Researcher: The target is a probable nicotinate-nucleotide adenylyltransferase from Pseudomonadota: MQTIGLLGGTFNPIHFGHLRMAQELADSLSLSAVKFIPSANPPHKPPPQVSSEHRSAMVQLAITGNSQFQFDGRELSRAGASYTVETLESLRDEFGDSASLILIMGSDAFTKLNTWHRWQELIQLCHIALVQRPASTNKESLTKELETFLHNHYTEHVEDLHESSAGLITMQAITPLEISSTAIRQALQLKHSARYLMPENVLDYIAAKQLFSAVSA

The starting nanobody is: QVQLVESGGGLVQAGGSLRLSCAASGAITRDFEMTWFRQAPGKEREFVAAVAWGGPETTYLPSVKGRFTISRDNAKNTVYLQMSSLKPEDTAVYYCGGGEDDYVGEGEGALYWGQGTQVTVSS

This is the structural model for those sequences.
């Protein structure tokens, strides 16, 4: 069946860390596509200073030329906080049981999964691909609840993700790149270059719109 | 594990000033952003101010912009909220929250919270 990776994020801005991870997962999981889903109102963060329109434009520029990568703006038209379960419900309504949906999630974020809004429903709507972030060097402990949850859904066989629409958890290694949106914003505030950290067309967009400059603070 | 501890709250008259502190301990990365929130009785927690750990970027709730200033001391792993021209509507428990920059499917995040510090502004 069609197998779609789901990469949510604020993308403030998008960079090669995001793009390389998405491509490596597309390769290792044999994904048909990866959807980049910008968050409008992340419930765990302050509102981004750069508008969702600008962040969306940068995502669309960054994925230009890769037919596996898709932009999905569904969270941007939704009022209220950006809850993952609502995004997944909307995607499942669109695809029914005809697609395998794979939520891409950092292993650090997984350690707090049982604090997410309606977290127990997520696995019924998608598979989960856990990735280890480059900045995380220590294995964090899971609660007993999450250990049991992981054990009950875990598979070592990537092919299983293609044979059902939802319900499984797999672990994937990615190449660690030390690129972050925070470091990029800091560099731009100092009038340093973000060249070679993101696609040239995104860098050009940032310059043309004067995003992340010291005067915008 | 990151631990956040707030201090500096108290009772103050309208028009007065307070300085809140949030000390962070544990494994802090350069992507860790620290945020002040507040919660009045019977209301939802609302964003107040944020500063990026490694840079000068700051963000403010519009109703406090110009009255509140957020800053950081990286040597002490501490973020400050200088509050001036305080009003009775600023009365709330102030929480320090922190989380890493959105890198991979953070969804609703790995958010750390302090225990909160009470600020009461009398008329």
């Amino acid at each position: 069946m069609q197998t779609i990776g789901l990469l949510g994020g604020t993308f403030n801005p998008i960079h090669f860390g995001h793009l390389r991870m998405a491509q490596e997962l597309a390769d290792s999981l044999s994904l048909s596509a990866v959807k980049f889903i910008p968050s409008a109102n992340p419930p765990h963060k302050p509102p981004p200073q750069v508008s969702s329109e600008h962040r969306s434009a940068m995502v669309q520029l960054a994925i230009t030329g890769n037919s596996q990568f898709q932009f999905d703006g569904r969270e941007l038209s939704r009022a209220g906080a950006s809850y993952t379960v609502e995004t997944l419900e909307s995607l499942r309504d669109e695809f029914g049981d005809s697609a395998s949906l794979i939520l891409i999630m950092g292993s650090d974020a997984f350690t707090k999964l049982n604090t997410w809004h309606r977290w127990q429903e997520l696995i019924q709507l998608c598979h989960i691909a856990l990735v280890q972030r480059p900045a995380s060097t220590n294995k964090e402990s899971l609660t007993k609840e999450l250990e049991t949850f992981l054990h009950n859904h875990y598979t070592e066989h990537v092919e299983d993700l293609h044979e059902s629409s939802a319900g499984l958890i797999t672990m994937q290694a990615i190449t660690p790149l030390e690129i972050s949106s925070t470091a990029i914003r800091q560099a731009l505030q100092l009038k340093h270059s973000a060249r070679y950290l993101m696609p040239e067309n995104v860098l050009d967009y940032i310059a043309a719109k004067q995003l992340f400059s010291a005067v915008s603070a | 594990q990151v631990q956040l501890v707030e201090s500096g709250g108290g009772l103050v008259q309208a028009g007065g000033s307070l300085r809140l502190s949030c000390a962070a301990s544990g494994a802090i990365t350069r992507d860790f952003e620290m945020t002040w929130f507040r919660q009045a009785p019977g209301k939802e927690r609302e964003f107040v101010a944020a500063v990026a750990w490694g840079g000068p970027e700051t963000t403010y709730l519009p109703s406090v912009k110009g009255r509140f200033t957020i800053s950081r001391d990286n040597a002490k792993n501490t973020v400050y909220l200088q509050m001036s021209s305080l009003k009775p509507e600023d009365t709330a428990v102030y929480y320090c929250g922190g989380g890493e920059d959105d890198y991979v499917g953070e969804g609703e995040g790995a958010l750390y919270w302090g225990q909160g510090t009470q600020v009461t502004v009398s008329s």

How does it sit on the target?

Modeller: It has no reliable predicted placement. All structures and binding outcomes here come from computation, not measurement. Numbering runs sequentially along each chain, without an antibody scheme.

Researcher: What about glycine 109 to leucine with alanine 110 to serine, in the binder's CDR3?

Modeller: The predicted effect is neutral. Neither version settles into a clear pose, so the starting sequence remains the working design.

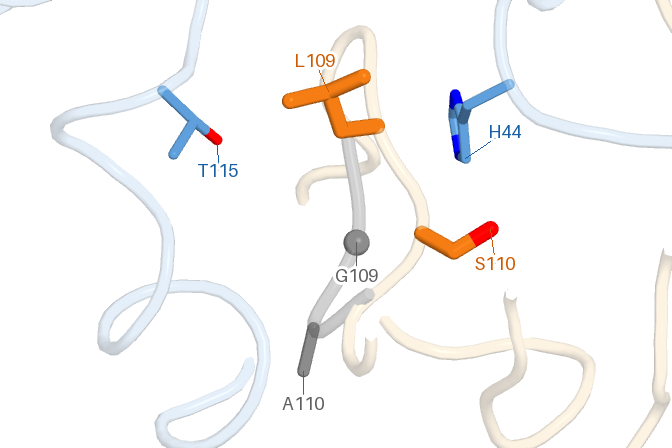
Glycine 109 to leucine and alanine 110 to serine near target His44 and Thr115, with old side chains gray, new ones orange and target residues blue. Throughout, dashed lines are the polar contacts of just the one model drawn; the description keeps to bonds found in a majority of the models.

Researcher: And alanine 52 to valine, in CDR2?

Modeller: This mutant is predicted to bind better and becomes the working design. A defined pose appears, with Val52 against target Thr182, which the larger side chain plausibly reaches more easily.

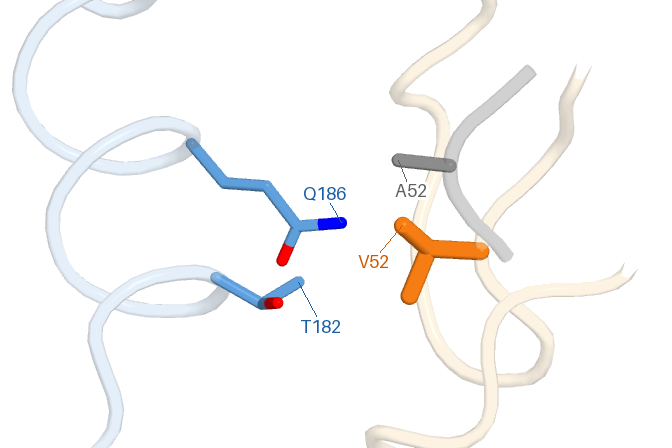
Alanine 52 to valine, with target Thr182 and Gln186.

Researcher: Alanine 110 to phenylalanine with leucine 111 to proline, in CDR3?

Modeller: The predicted effect is positive, and both are kept. Ala110 only grazes target His44 and Lys112, whereas the Phe110 ring lies against target Lys45 and Pro46. Position 111 trades target Asp108 for Lys112, and binder Thr59 and Tyr112 gain hydrogen bonds. Either replacement could be responsible.

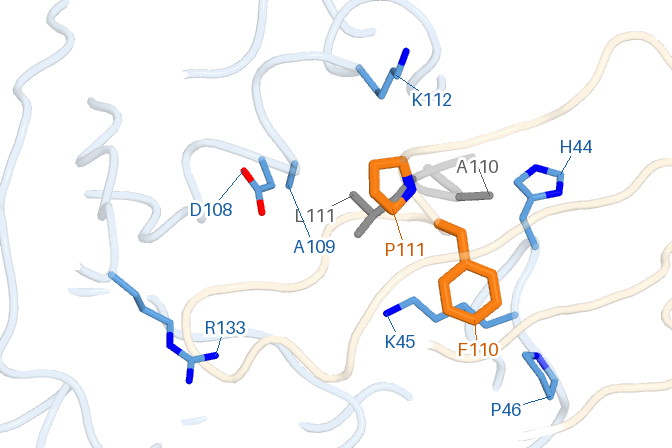
Alanine 110 to phenylalanine and leucine 111 to proline, with target Lys45, Pro46 and Lys112.

Researcher: Tyrosine 103 to aspartate with phenylalanine 110 to alanine?

Modeller: That is expected to be a weaker binder. Asp103 finds new hydrogen bonds, but Tyr103's packing around target His18, Met21 and Arg133 goes, as does Phe110's. The polar gains apparently cannot repay losing both CDR3 rings.

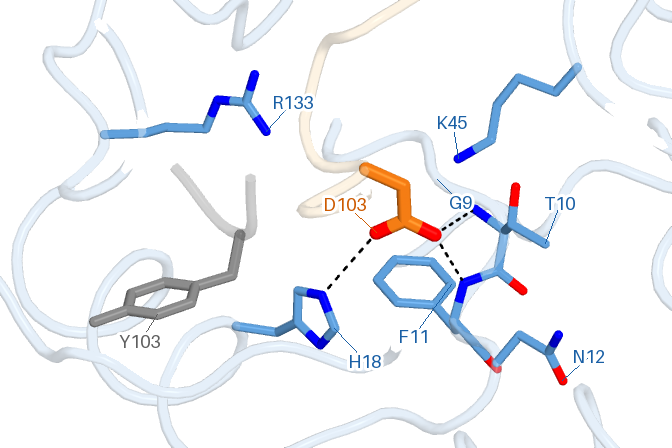
Tyrosine 103 to aspartate, with target Thr10, Phe11 and His18.

Researcher: Aspartate 102 to asparagine, in the same loop?

Modeller: It is predicted to bind worse, despite removing a negative charge near target Asp108. Asn102 merely brushes target Arg133, and binder Val104 and Glu106 lose hydrogen bonds, suggesting a less well seated loop.

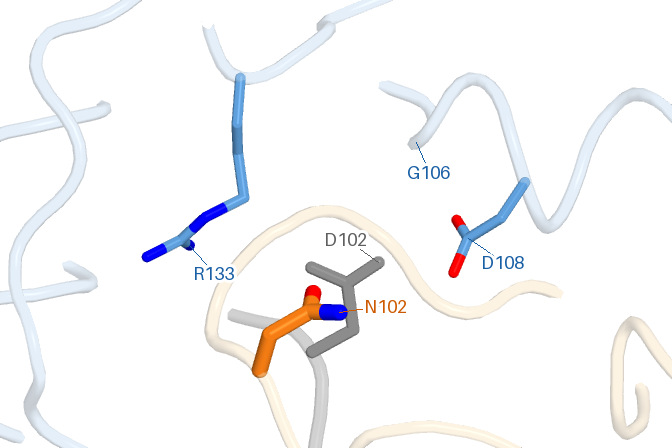
Aspartate 102 to asparagine, with target Asp108 and Arg133.

Researcher: Glycine 55 to arginine in CDR2, with aspartate 101 to arginine in CDR3?

Modeller: The predicted effect is strongly negative, with no dependable pose. Asp101 had hydrogen-bonded to the backbone of target Ser181 and Thr182, at a helix start, where negative charge is generally welcome. Arginine probably suits that poorly, though Arg55 may contribute.

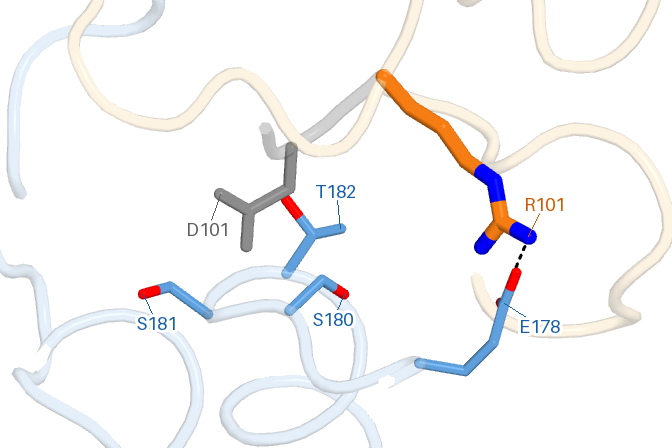
Aspartate 101 to arginine, with target Ser180, Ser181 and Thr182.

Researcher: Aspartate 101 to serine with glutamate 108 to valine?

Modeller: This mutant is predicted to bind far worse, and its placement is uncertain. Both CDR3 acids had held target backbone, Glu108 at Thr84 and His117 while resting against Pro43, Tyr83 and Trp116. Valine's side chain cannot make those bonds, but the blame cannot be divided.

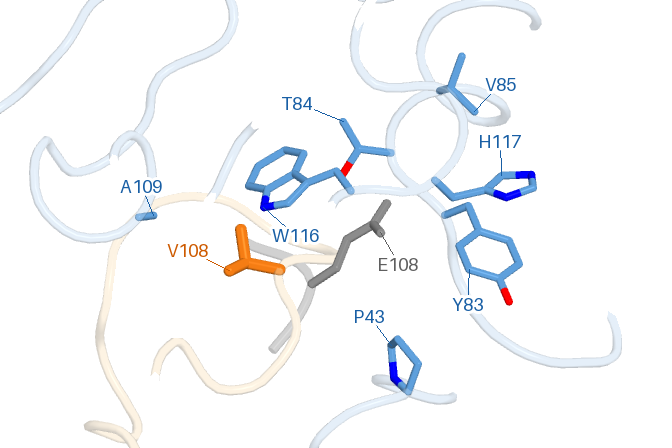
Glutamate 108 to valine, with target Tyr83, Thr84, Trp116 and His117.

Researcher: Proline 56 to leucine, in CDR2?

Modeller: Predicted binding is about the same, so proline stays. It has no lasting target contact, and leucine only skims target Gln186 and Leu190.

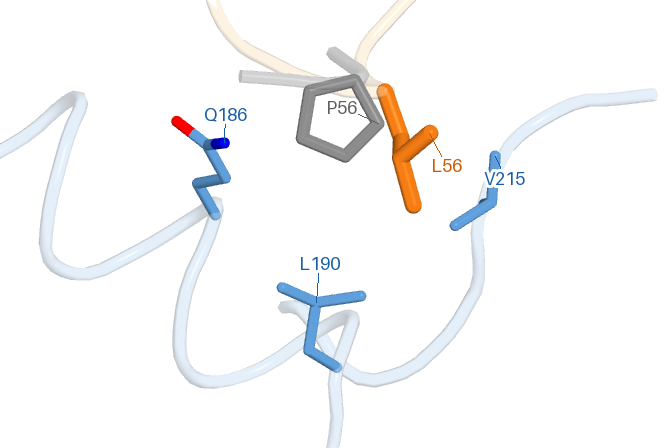
Proline 56 to leucine, with target Gln186 and Leu190.

Researcher: Threonine 35 to arginine in CDR1, with glycine 105 to proline in CDR3?

Modeller: A much weaker binder is expected, with no clear pose. Thr35 had touched target Pro46, and Gly105 had bonded backbone to backbone with target Gly106. Arginine's bulk or proline's constrained backbone could each disrupt that fit.

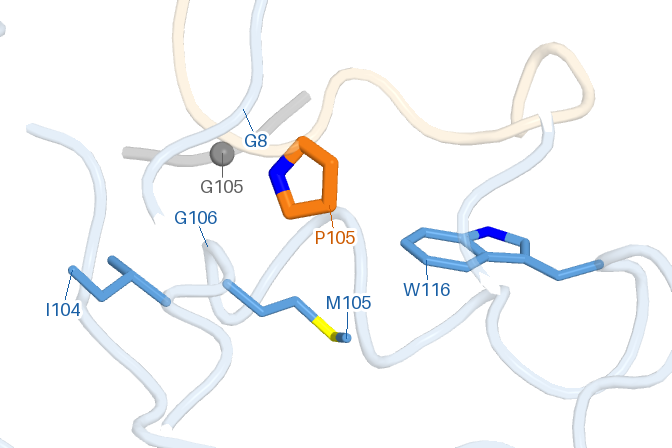
Glycine 105 to proline, with target Gly8 and Gly106.

Researcher: Alanine 50 to valine in CDR2, with tyrosine 112 to isoleucine in CDR3?

Modeller: The predicted effect is negative. Position 50 still meets target Pro46, but Ile112 cannot keep tyrosine's hydrogen bond to target Glu140. Binder Thr35 and Phe110 also lose packing, so the cause may be shared.

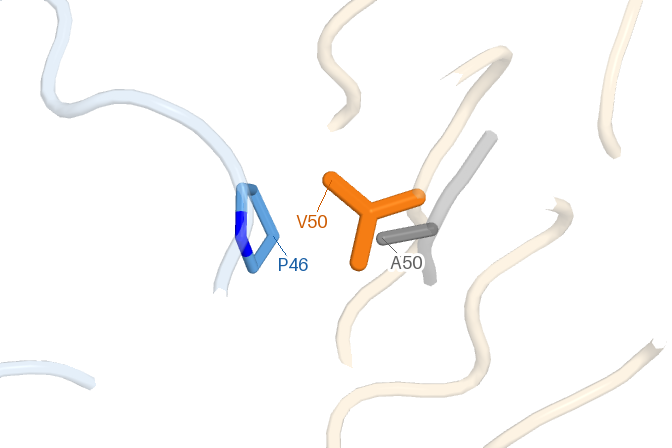
Alanine 50 to valine, with target Pro46.

Researcher: Glycine 105 to glutamate by itself?

Modeller: It is predicted to bind worse. Glu105 reaches target Gly8, but binder positions 104 and 105 both lose their backbone bonds to target Gly106. A side chain here seems to prevent that close approach.

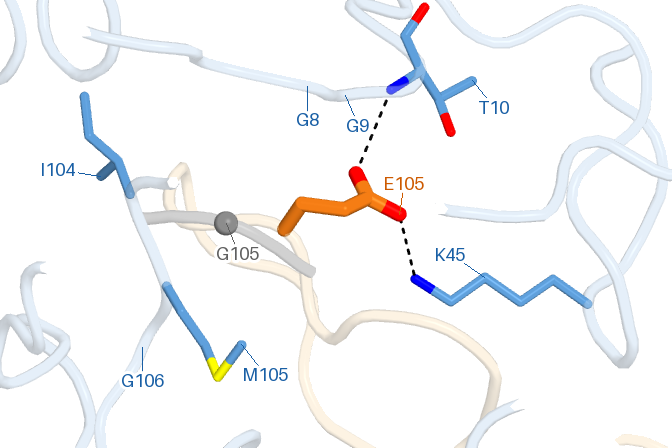
Glycine 105 to glutamate, with target Gly8 and Gly106.

Researcher: Valine 52 to threonine with aspartate 101 to glycine?

Modeller: The predicted effect is large and negative. Both residues had held target Thr182; now Thr52 lets go and Gly101 hardly reaches it. The nanobody shifts, and its Tyr103 leaves target His15, Gly17 and His18, suggesting that the Thr182 patch anchors the pose.

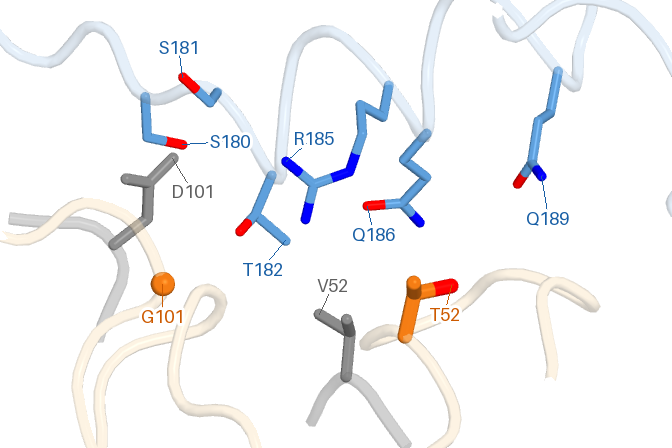
Valine 52 to threonine and aspartate 101 to glycine, with target Ser181 and Thr182.

Researcher: Proline 56 to serine with glycine 105 to valine?

Modeller: This is expected to be a far weaker binder. Ser56 bonds to target Gln189 and Val105 meets target Gly8 and Ile104, but the backbone bond to target Gly106 disappears, along with packing by binder Thr35, Phe37 and Val52. That fits a need for glycine at 105.

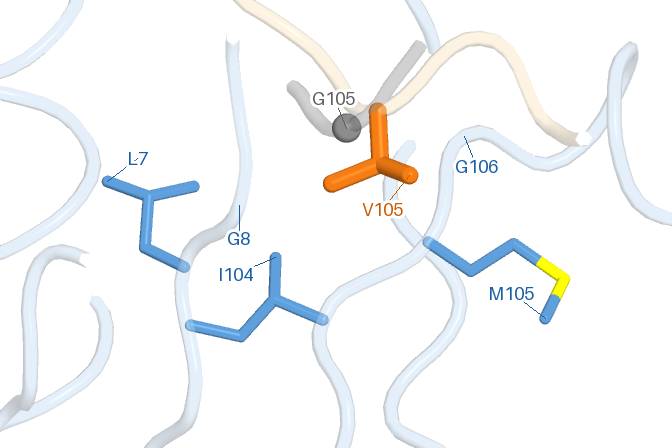
Glycine 105 to valine, with target Gly8, Ile104 and Gly106.

Researcher: Glutamate 33 to isoleucine in CDR1, with valine 104 to glycine in CDR3?

Modeller: This mutant is predicted to bind far better and becomes the working design. Ile33 has less contact with target Pro46, and Gly104 exchanges valine's packing and bond to target Gly106 for a backbone bond to target Arg133. CDR3 rearranges: Asp101 now engages target Thr10 and Lys45, while Asp102 takes over target Ser181 and Thr182. Glycine's flexibility may allow this, although neither replacement is isolated.

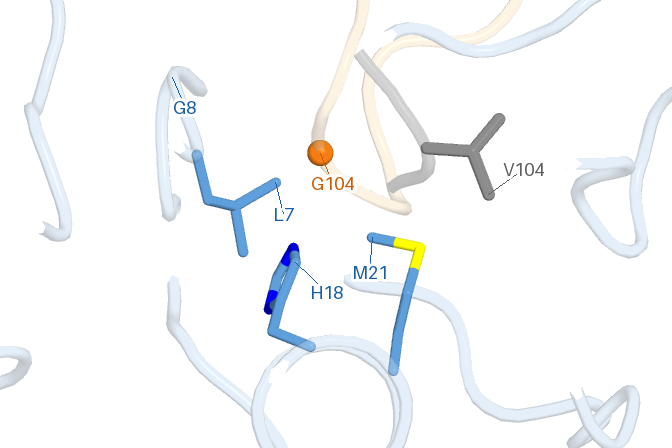
Valine 104 to glycine, with target His18 and Met21.

Researcher: Glycine 54 to histidine in CDR2, with glutamate 106 to histidine in CDR3?

Modeller: The predicted effect is negative. Position 54 only grazes target Gln186 either way. His106 bonds to target Glu75 and Thr84 but forfeits the salt bridge to target Arg133, and binder Asp101 loses target Thr10 and Lys45.

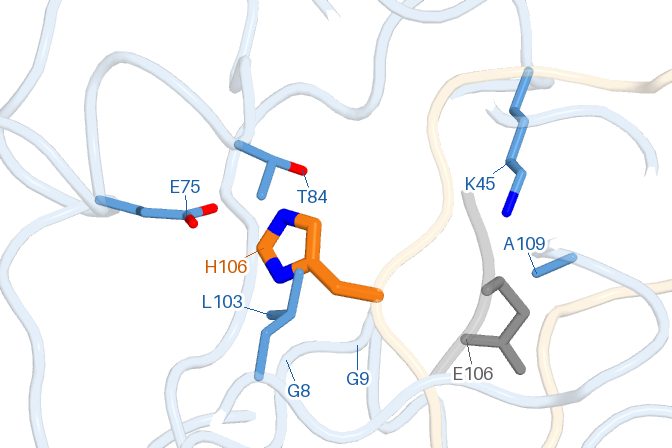
Glutamate 106 to histidine, with target Gly8, Glu75 and Thr84.

Researcher: Aspartate 101 to lysine with aspartate 102 to serine?

Modeller: Binding is predicted to be much worse, with no settled pose. Lysine puts a positive charge where Asp101 paired with target Lys45, and serine probably cannot reproduce Asp102's hold on the target helix. Either could matter.

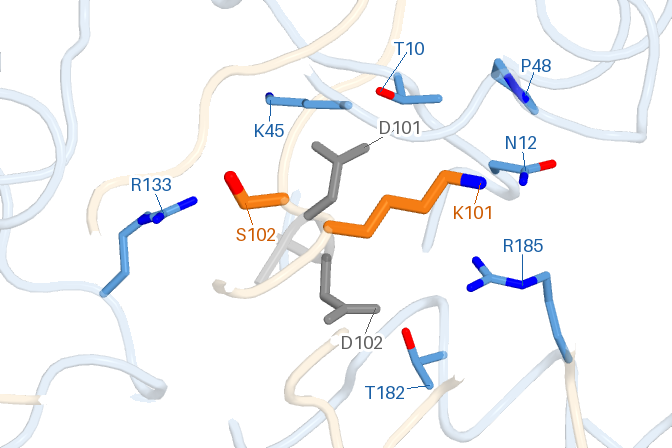
Aspartate 101 to lysine and aspartate 102 to serine, with target Thr10, Lys45 and Thr182.

Researcher: Glutamate 106 to histidine alone?

Modeller: It is expected to be a weaker binder, even with Gly54 intact. His106 nestles among target Gly8, Ile37, Thr84 and Leu103, yet that apparently cannot offset losing the bridge to target Arg133 and binder Asp101's bond to target Thr10.

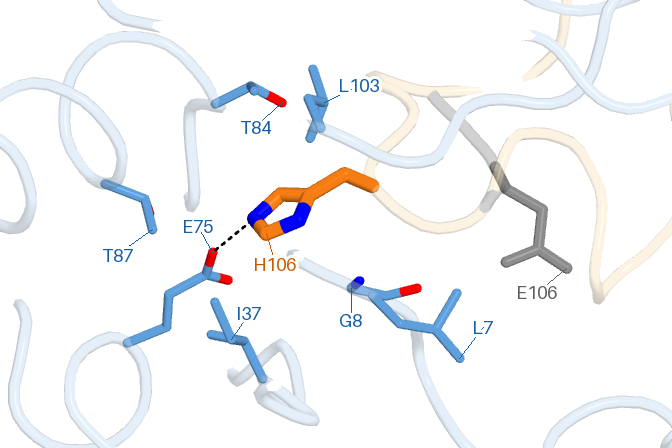
Glutamate 106 to histidine, with target Ile37, Glu75, Thr84 and Leu103.

Researcher: Glycine 104 to valine with glutamate 106 to alanine?

Modeller: This pair is predicted to bind worse. Val104 recovers target Met21 and Gly106, but Ala106, against target Thr84, cannot form a salt bridge, and binder Asp101 and Asp102 lose hydrogen bonds. Both replacements may contribute.

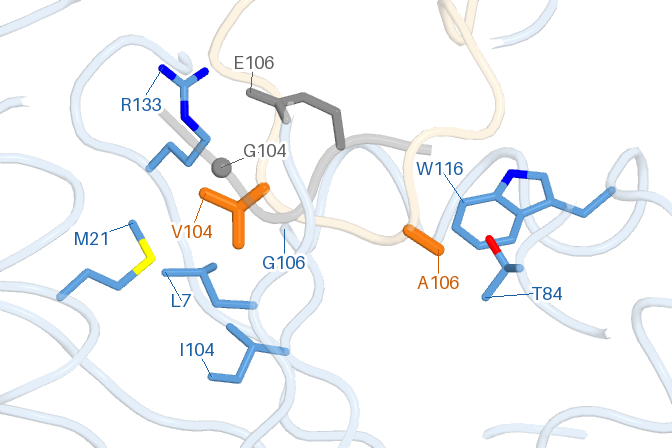
Glycine 104 to valine and glutamate 106 to alanine, with target Met21, Thr84 and Arg133.

Researcher: Which design comes out best overall?

Modeller: The one carrying Ile33, Val52, Gly104, Phe110 and Pro111, which has a confidently modelled interface and is predicted to bind far better than the start: QVQLVESGGGLVQAGGSLRLSCAASGAITRDFIMTWFRQAPGKEREFVAAVVWGGPETTYLPSVKGRFTISRDNAKNTVYLQMSSLKPEDTAVYYCGGGEDDYGGEGEGFPYWGQGTQVTVSS

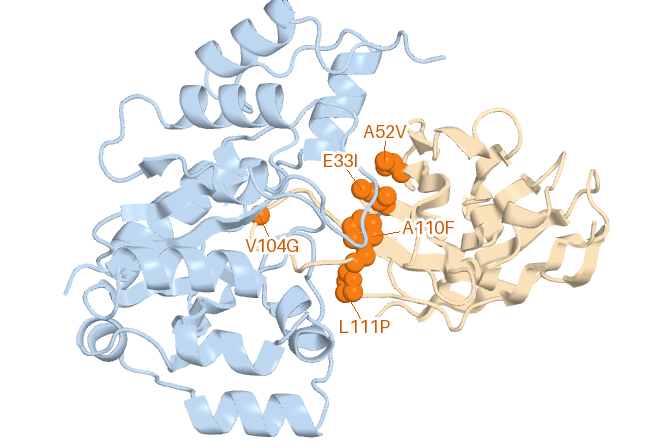
The final complex, with the target pale blue, the binder pale orange and side chains differing from the start as orange spheres.

Researcher: What does this target want from a binder?

Modeller: The predictions favor an acidic, flexible CDR3. Binder Asp101 pairs with target Lys45, Asp102 holds the target helix at Ser181 and Thr182, Glu106 pairs with target Arg133, and Glu108 bonds to target backbone at Thr84 and His117. Glycines at 104 and 105 appear to let the loop's own backbone bond closely to the target.

Around that core, they favor nonpolar and aromatic packing: binder Phe37, Phe47 and Phe110 along the target loop from His44 to Pro47, Val52 on target Thr182, Tyr103 around target Pro134, and Pro111 on target Lys112. Binder Tyr112 adds a hydrogen bond to target Glu140.

They disfavor neutralizing or reversing those acids and adding a side chain at 105. Mutants that remove CDR3's aromatic rings also fare worse, though always with paired replacements. Extra contacts seem a poor trade when they cost the loop its polar anchors.